The starting design was a helical minibinder of 68 residues, and the modelling could not place it with any confidence on its target, a cell division protein from Bacteroidota. Every structure and binding outcome described here was computed, not measured.

Target sequence, possibly a single domain: MPIIHLETLINADKETVFDIARSIDLHQISTAHTNETAVAGKTSGLIELNESVTWEAKHFGIVQRLSSKITEMKSPDYFVDEMVFGAFKSFRHEHIFEANEADTLMTDVFNYVSPLGVLGKLANVLFLNRYVTDLLVQRNKILKEHAERKQGLFNF

Starting binder sequence: DAEFTRRAIAAIRAGKERRVARLWRGQFRKDLRENRPSGRSRRQAELVWRGYLRMWLKEAREAKRAQQ

## Candidate 1: Asp31Trp

Asp31Trp, in the binder's second helix, made the modelled interaction far stronger, and this became the template, the best design so far. The binder now adopted a defined pose, with Trp31 against target Leu116. An indole presumably suited that greasy neighbour better than a carboxylate did.

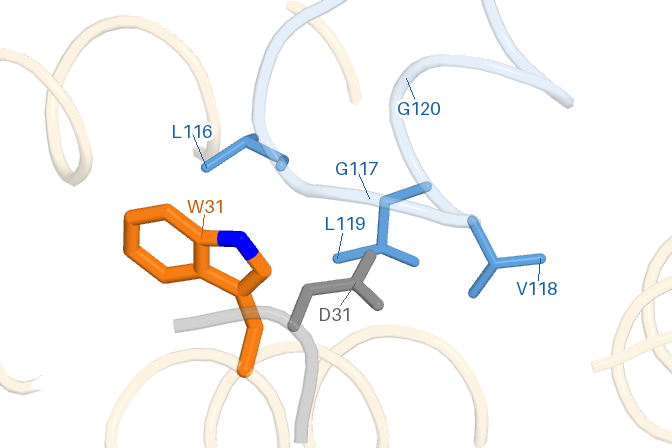
Asp31Trp beside target Leu116 to Gly120, with the old side chain gray, the new one orange and target residues blue. Throughout, dashed lines are the polar contacts of just the one model drawn; the text counts only contacts that most of the models share.

## Candidate 2: Tyr52Ser and Met55Ala

With Tyr52Ser and Met55Ala in helix 3, predicted affinity fell sharply. Tyr52 had lain against target Phe60, Pro115, Leu116, Ala123 and Phe127, and Met55 against Phe60 and Phe127. Shortening both left no reliable pose, probably by hollowing out the hydrophobic interface, although their separate costs were unresolved.

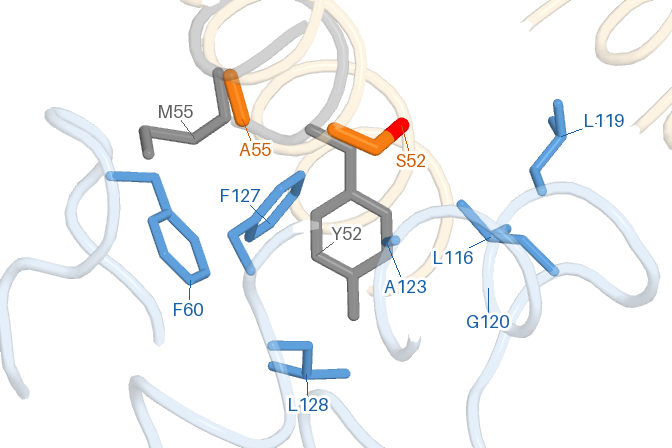
Tyr52Ser and Met55Ala, laid onto the template's pose, near target Phe60, Leu116, Ala123 and Phe127.

## Candidate 3: Arg40Val and Gln44Asp

Arg40Val with Gln44Asp, early in helix 3, underperformed in silico. Residue 40 traded target Phe85 for Lys89. Residue 44 kept target Gly86 but lost Phe85 and a hydrogen bond to Gln64, while binder Tyr52 left target Pro115. Any of these losses could have contributed.

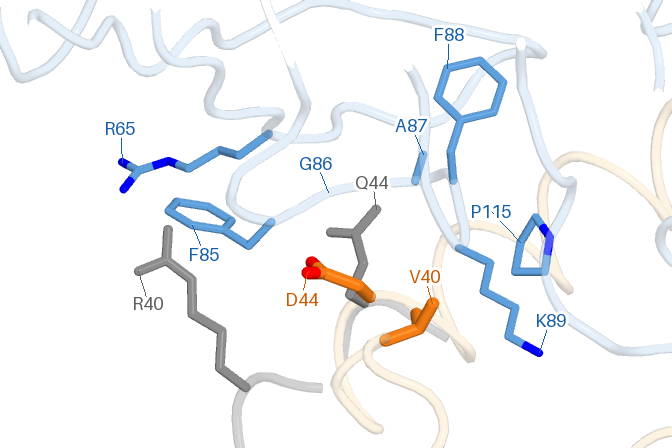
Arg40Val and Gln44Asp near target Phe85, Gly86 and Lys89.

## Candidate 4: Trp31Leu and Tyr52Ala

The predicted effect of Trp31Leu with Tyr52Ala was strongly negative. Both aromatic side chains had met target Leu116, with the tyrosine also reaching across to Phe60 and Phe127, and without them the binder had no convincing placement. Lost nonpolar surface was the likely cause.

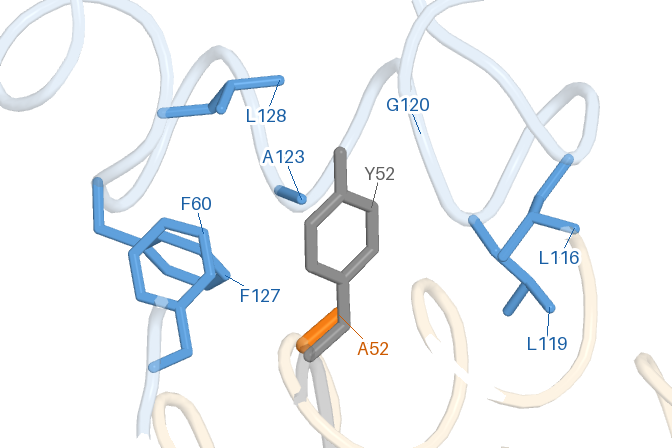
Tyr52Ala, superposed on the template's pose, among target Phe60, Leu116, Ala123 and Phe127.

## Candidate 5: Trp49Phe and Glu59Leu

Trp49Phe and Glu59Leu, both in helix 3, raised predicted affinity and were carried forward. Trp49 had only grazed target Leu116 and Leu119, whereas Phe49 settled against Leu119. Leu59 likewise rested on target Leu126, which the glutamate had hardly reached. Either improved hydrophobic fit might explain the gain.

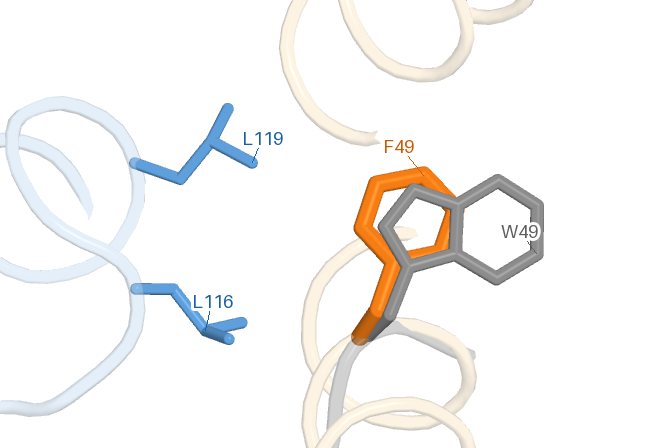
Trp49Phe beside target Leu116 and Leu119.

## Candidate 6: Gln44Ile

Gln44Ile left the modelled interaction essentially unchanged, so the template stayed. The glutamine had contacted target Gly86, and isoleucine added Phe85, but the extra packing brought no evident benefit.

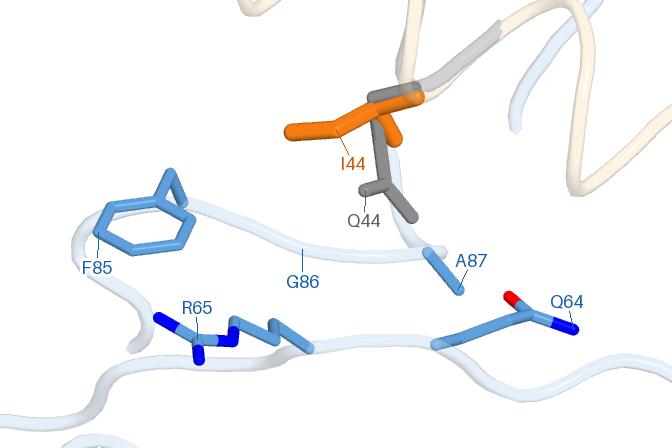
Gln44Ile near target Gln64, Phe85 and Gly86.

## Candidate 7: Thr5Ala and Gly51Ile

The modelled interaction got weaker with Thr5Ala in helix 1 and Gly51Ile in helix 3. Both sites had made only glancing contact. Now Ala5 met target Leu122, and Ile51 met target Phe60, Ile62 and Gln64. Binder Tyr52, however, shifted from target Phe60 and Pro115 to Leu119 and Gly120, as binder Val48 picked up Pro115. Bulk at position 51 may have disturbed a better arrangement.

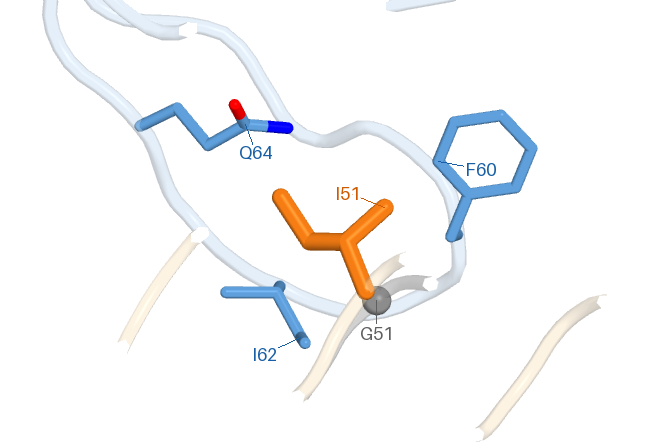
Gly51Ile facing target Phe60, Ile62 and Gln64.

## Candidate 8: Leu47Met and Met55Phe

Leu47Met with Met55Phe, in helix 3, underperformed by a wide margin in silico. Residue 47 kept target Ile62 and added Gln64, and residue 55 still touched target Phe60 and Phe127, but binder Leu59 lost target Leu126. A rigid ring might have propped the helix away, though the contacts hardly accounted for so large a drop.

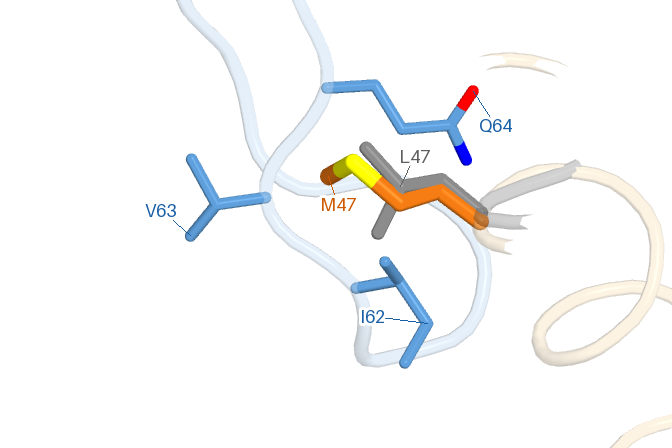
Leu47Met alongside target Ile62, Val63 and Gln64.

## Candidate 9: Ile9Leu

The predicted effect of Ile9Leu, in helix 1, was neutral, and it was not kept. The side chain moved from target Leu122 to Leu126, apparently an even exchange of aliphatic contacts.

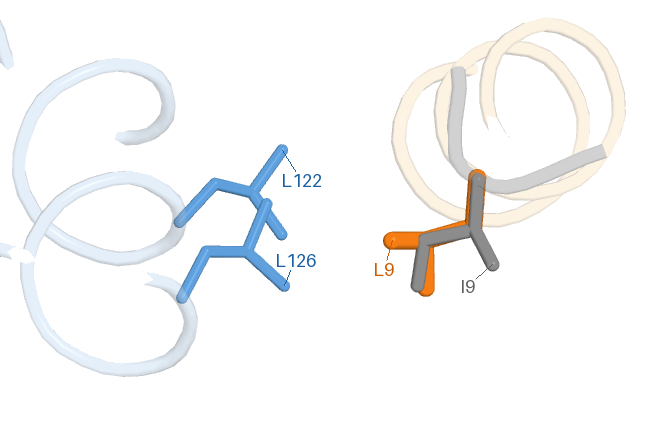
Ile9Leu near target Leu122 and Leu126.

## Candidate 10: Gly51Val

Gly51Val lowered predicted affinity. Valine pressed on target Phe60 and Ile62, which glycine had merely skimmed, but binder Arg50 lost Ile62, and binder Tyr52 and Val48 changed partners just as with Gly51Ile. The same rearrangement from a single substitution suggested that helix 3 needed glycine's lack of bulk to lie close to the target strand.

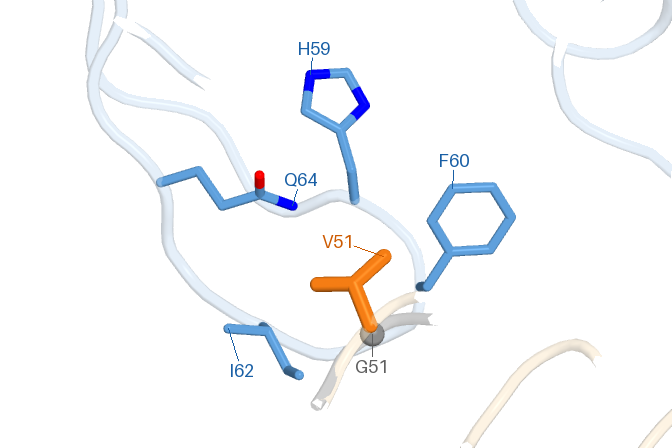
Gly51Val opposite target Phe60, Ile62 and Gln64.

## Candidate 11: Gln27Ile

In helix 2, Gln27Ile had a negative predicted effect. Glutamine had spanned target Val118 and Leu119. Isoleucine held only Leu119, and binder Phe4 lost its contact with that leucine. Though more hydrophobic, the branched side chain probably had the wrong reach and shape.

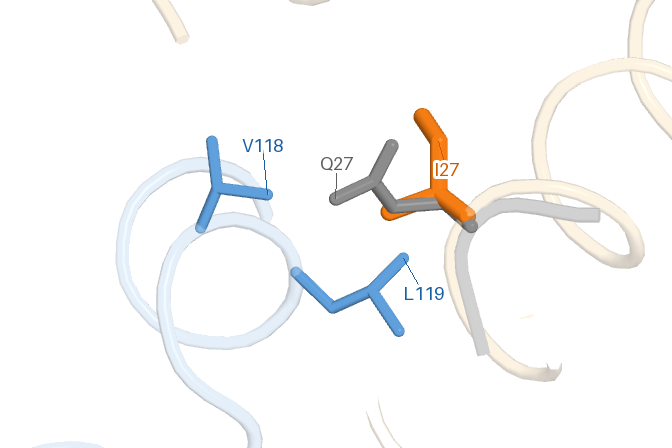
Gln27Ile beside target Val118 and Leu119.

## Candidate 12: Gln27Glu

With Gln27Glu, predicted affinity held steady, and the template kept its glutamine. Glutamate has nearly the same shape and preserved the contacts with target Val118 and Leu119, implying that geometry mattered more than charge here.

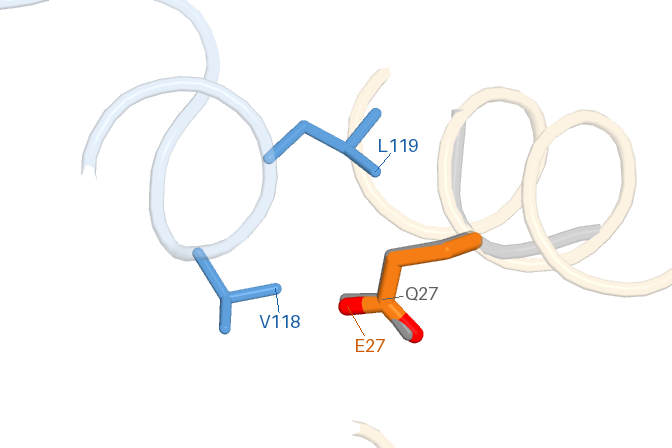
Gln27Glu beside target Val118 and Leu119.

## Candidate 13: Phe49Ile and Met55Leu

Phe49Ile and Met55Leu together made the modelled interaction much weaker. Residue 49 kept target Leu119 and gained Leu116, and residue 55 stayed on target Phe60 and Phe127. Again binder Leu59 parted from target Leu126 when Met55 was replaced, hinting that methionine helped seat this end of the helix, though Phe49Ile could have shared the blame.

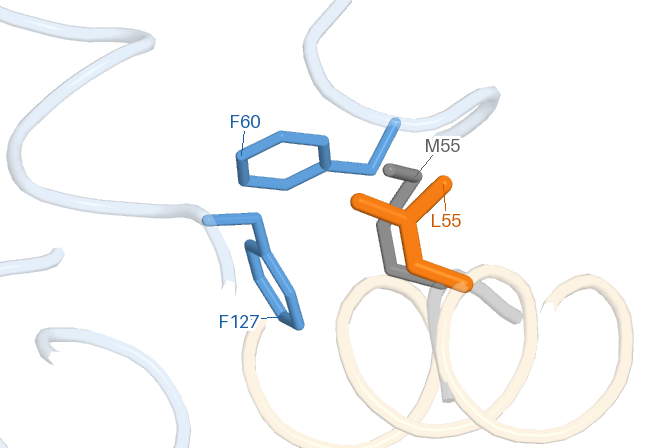
Met55Leu against target Phe60 and Phe127.

## Candidate 14: Arg40Lys

Arg40Lys roughly matched the template in silico and was not adopted. Both long, basic side chains lay against target Phe85, so lysine seemed an adequate stand-in.

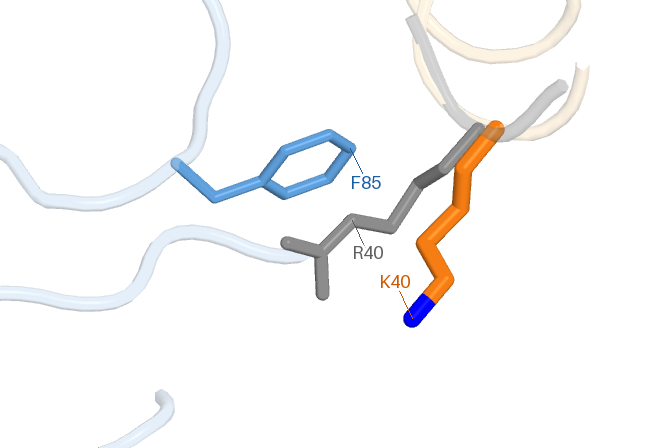
Arg40Lys next to target Phe85.

## Candidate 15: Leu47Ala

Leu47Ala made little difference to predicted affinity, and the leucine stayed. It had rested on target Ile62, whereas alanine only brushed the strand from Ile62 to Gln64. A new hydrogen bond from binder Gln44 to the backbone of target Arg65 may have compensated.

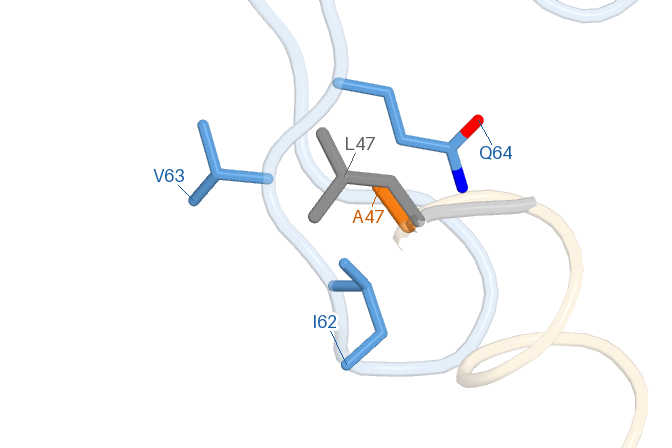
Leu47Ala alongside target Ile62, Val63 and Gln64.

## Candidate 16: Met55Tyr

Met55Tyr weakened the modelled interaction. Tyrosine retained target Phe60 and Phe127, but binder Tyr52 lost Phe60 and binder Leu59 lost target Leu126. Flexible, unbranched methionine probably fitted the two target rings with less disruption to its neighbours.

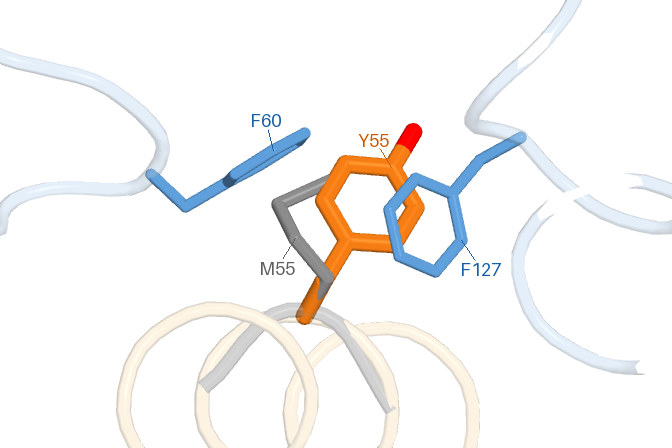
Met55Tyr against target Phe60 and Phe127.

## Candidate 17: Trp24Lys

After Trp24Lys, in helix 2, predicted affinity fell steeply. The tryptophan had covered target Leu119 and Leu122, and with lysine no dependable pose emerged. Burying a charge against those leucines was plausibly costly.

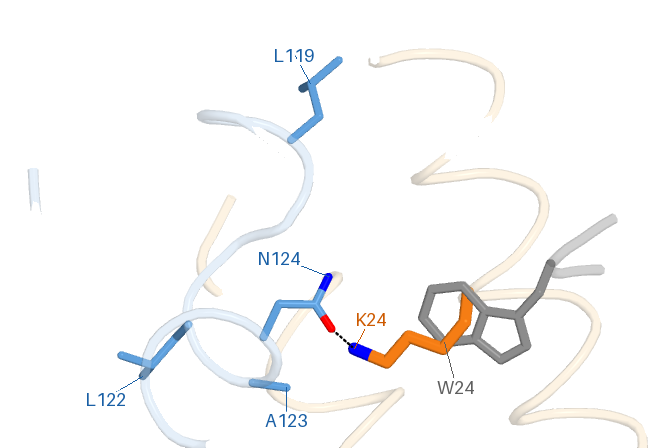
Trp24Lys near target Leu119, Leu122 and Ala123.

## Candidate 18: Trp24Ala

Trp24Ala outperformed the template in silico and replaced it. Alanine gave up target Leu122 and scarcely reached Leu119, and binder Tyr52 lost target Phe60, so the contacts did not explain the gain. The indole was evidently dispensable, which pointed to lysine itself as the earlier problem.

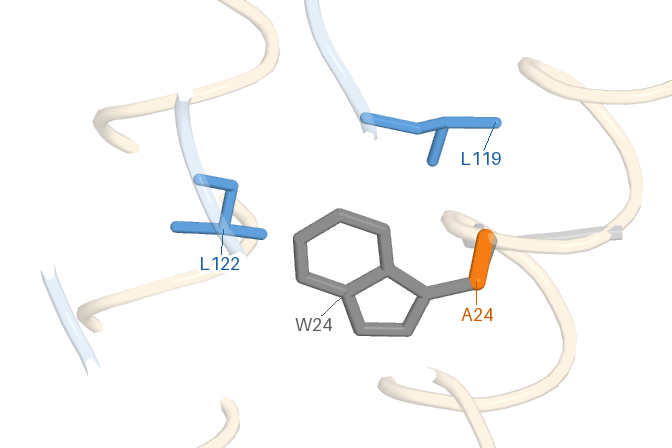
Trp24Ala near target Leu119 and Leu122.

## Candidate 19: Arg50Val

Arg50Val, in helix 3, had no appreciable predicted effect and was not retained. Both residues leaned on target Ile62, suggesting that this contact used arginine's aliphatic stem rather than its charge.

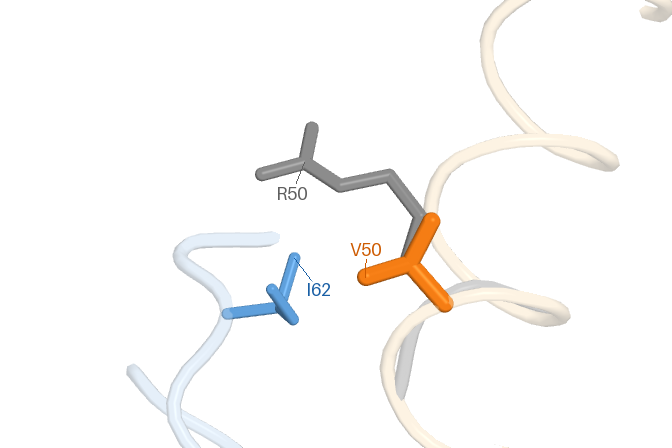
Arg50Val beside target Ile62.

## The overall best design

Candidate 18 was the best, carrying Trp24Ala, Asp31Trp, Trp49Phe and Glu59Leu. It far outperformed the start in silico and had a confidently predicted interface.

Final binder sequence: DAEFTRRAIAAIRAGKERRVARLARGQFRKWLRENRPSGRSRRQAELVFRGYLRMWLKLAREAKRAQQ

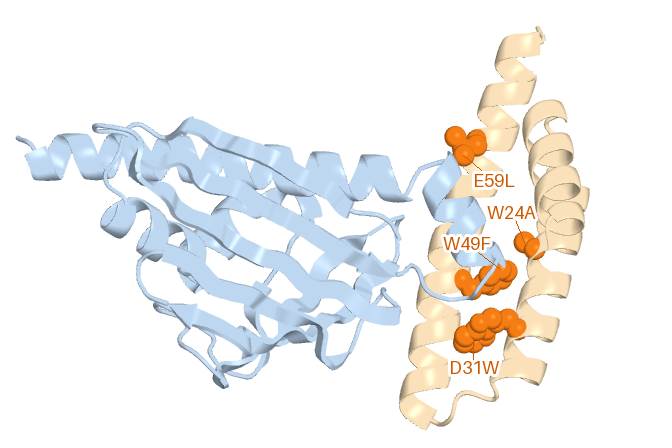
The final complex, with the target pale blue, the binder pale orange and side chains that differ from the start as orange spheres.

## What this target wants

The predictions favored a fitted hydrophobic face over the target's loops and helix from Pro115 to Leu128, extending to Phe60. On the binder, that meant tryptophan at 31 against target Leu116 and flexible methionine at 55 against target Phe60 and Phe127. Aromatic Tyr52 appeared central, though it was only replaced in pairs, and Phe49 with Leu59 was favored as a combination. Binder Phe4, Phe28, Val48 and Trp56 added to this face but were never varied, nor was Arg54, which hydrogen-bonded to the backbone of target Phe60.

Elsewhere on the binder, the predictions favored glycine at 51, alanine at 24 and a glutamine-like shape at 27, while positions 9, 40, 44, 47 and 50 each tolerated the single substitution tried. They disfavored aspartate at 31, lysine at 24, branched bulk at 27 or 51, Arg40Val combined with Gln44Asp, and trimming the central hydrophobic side chains. Extra contact at one site was no guarantee of higher predicted affinity, especially when neighbouring residues lost theirs.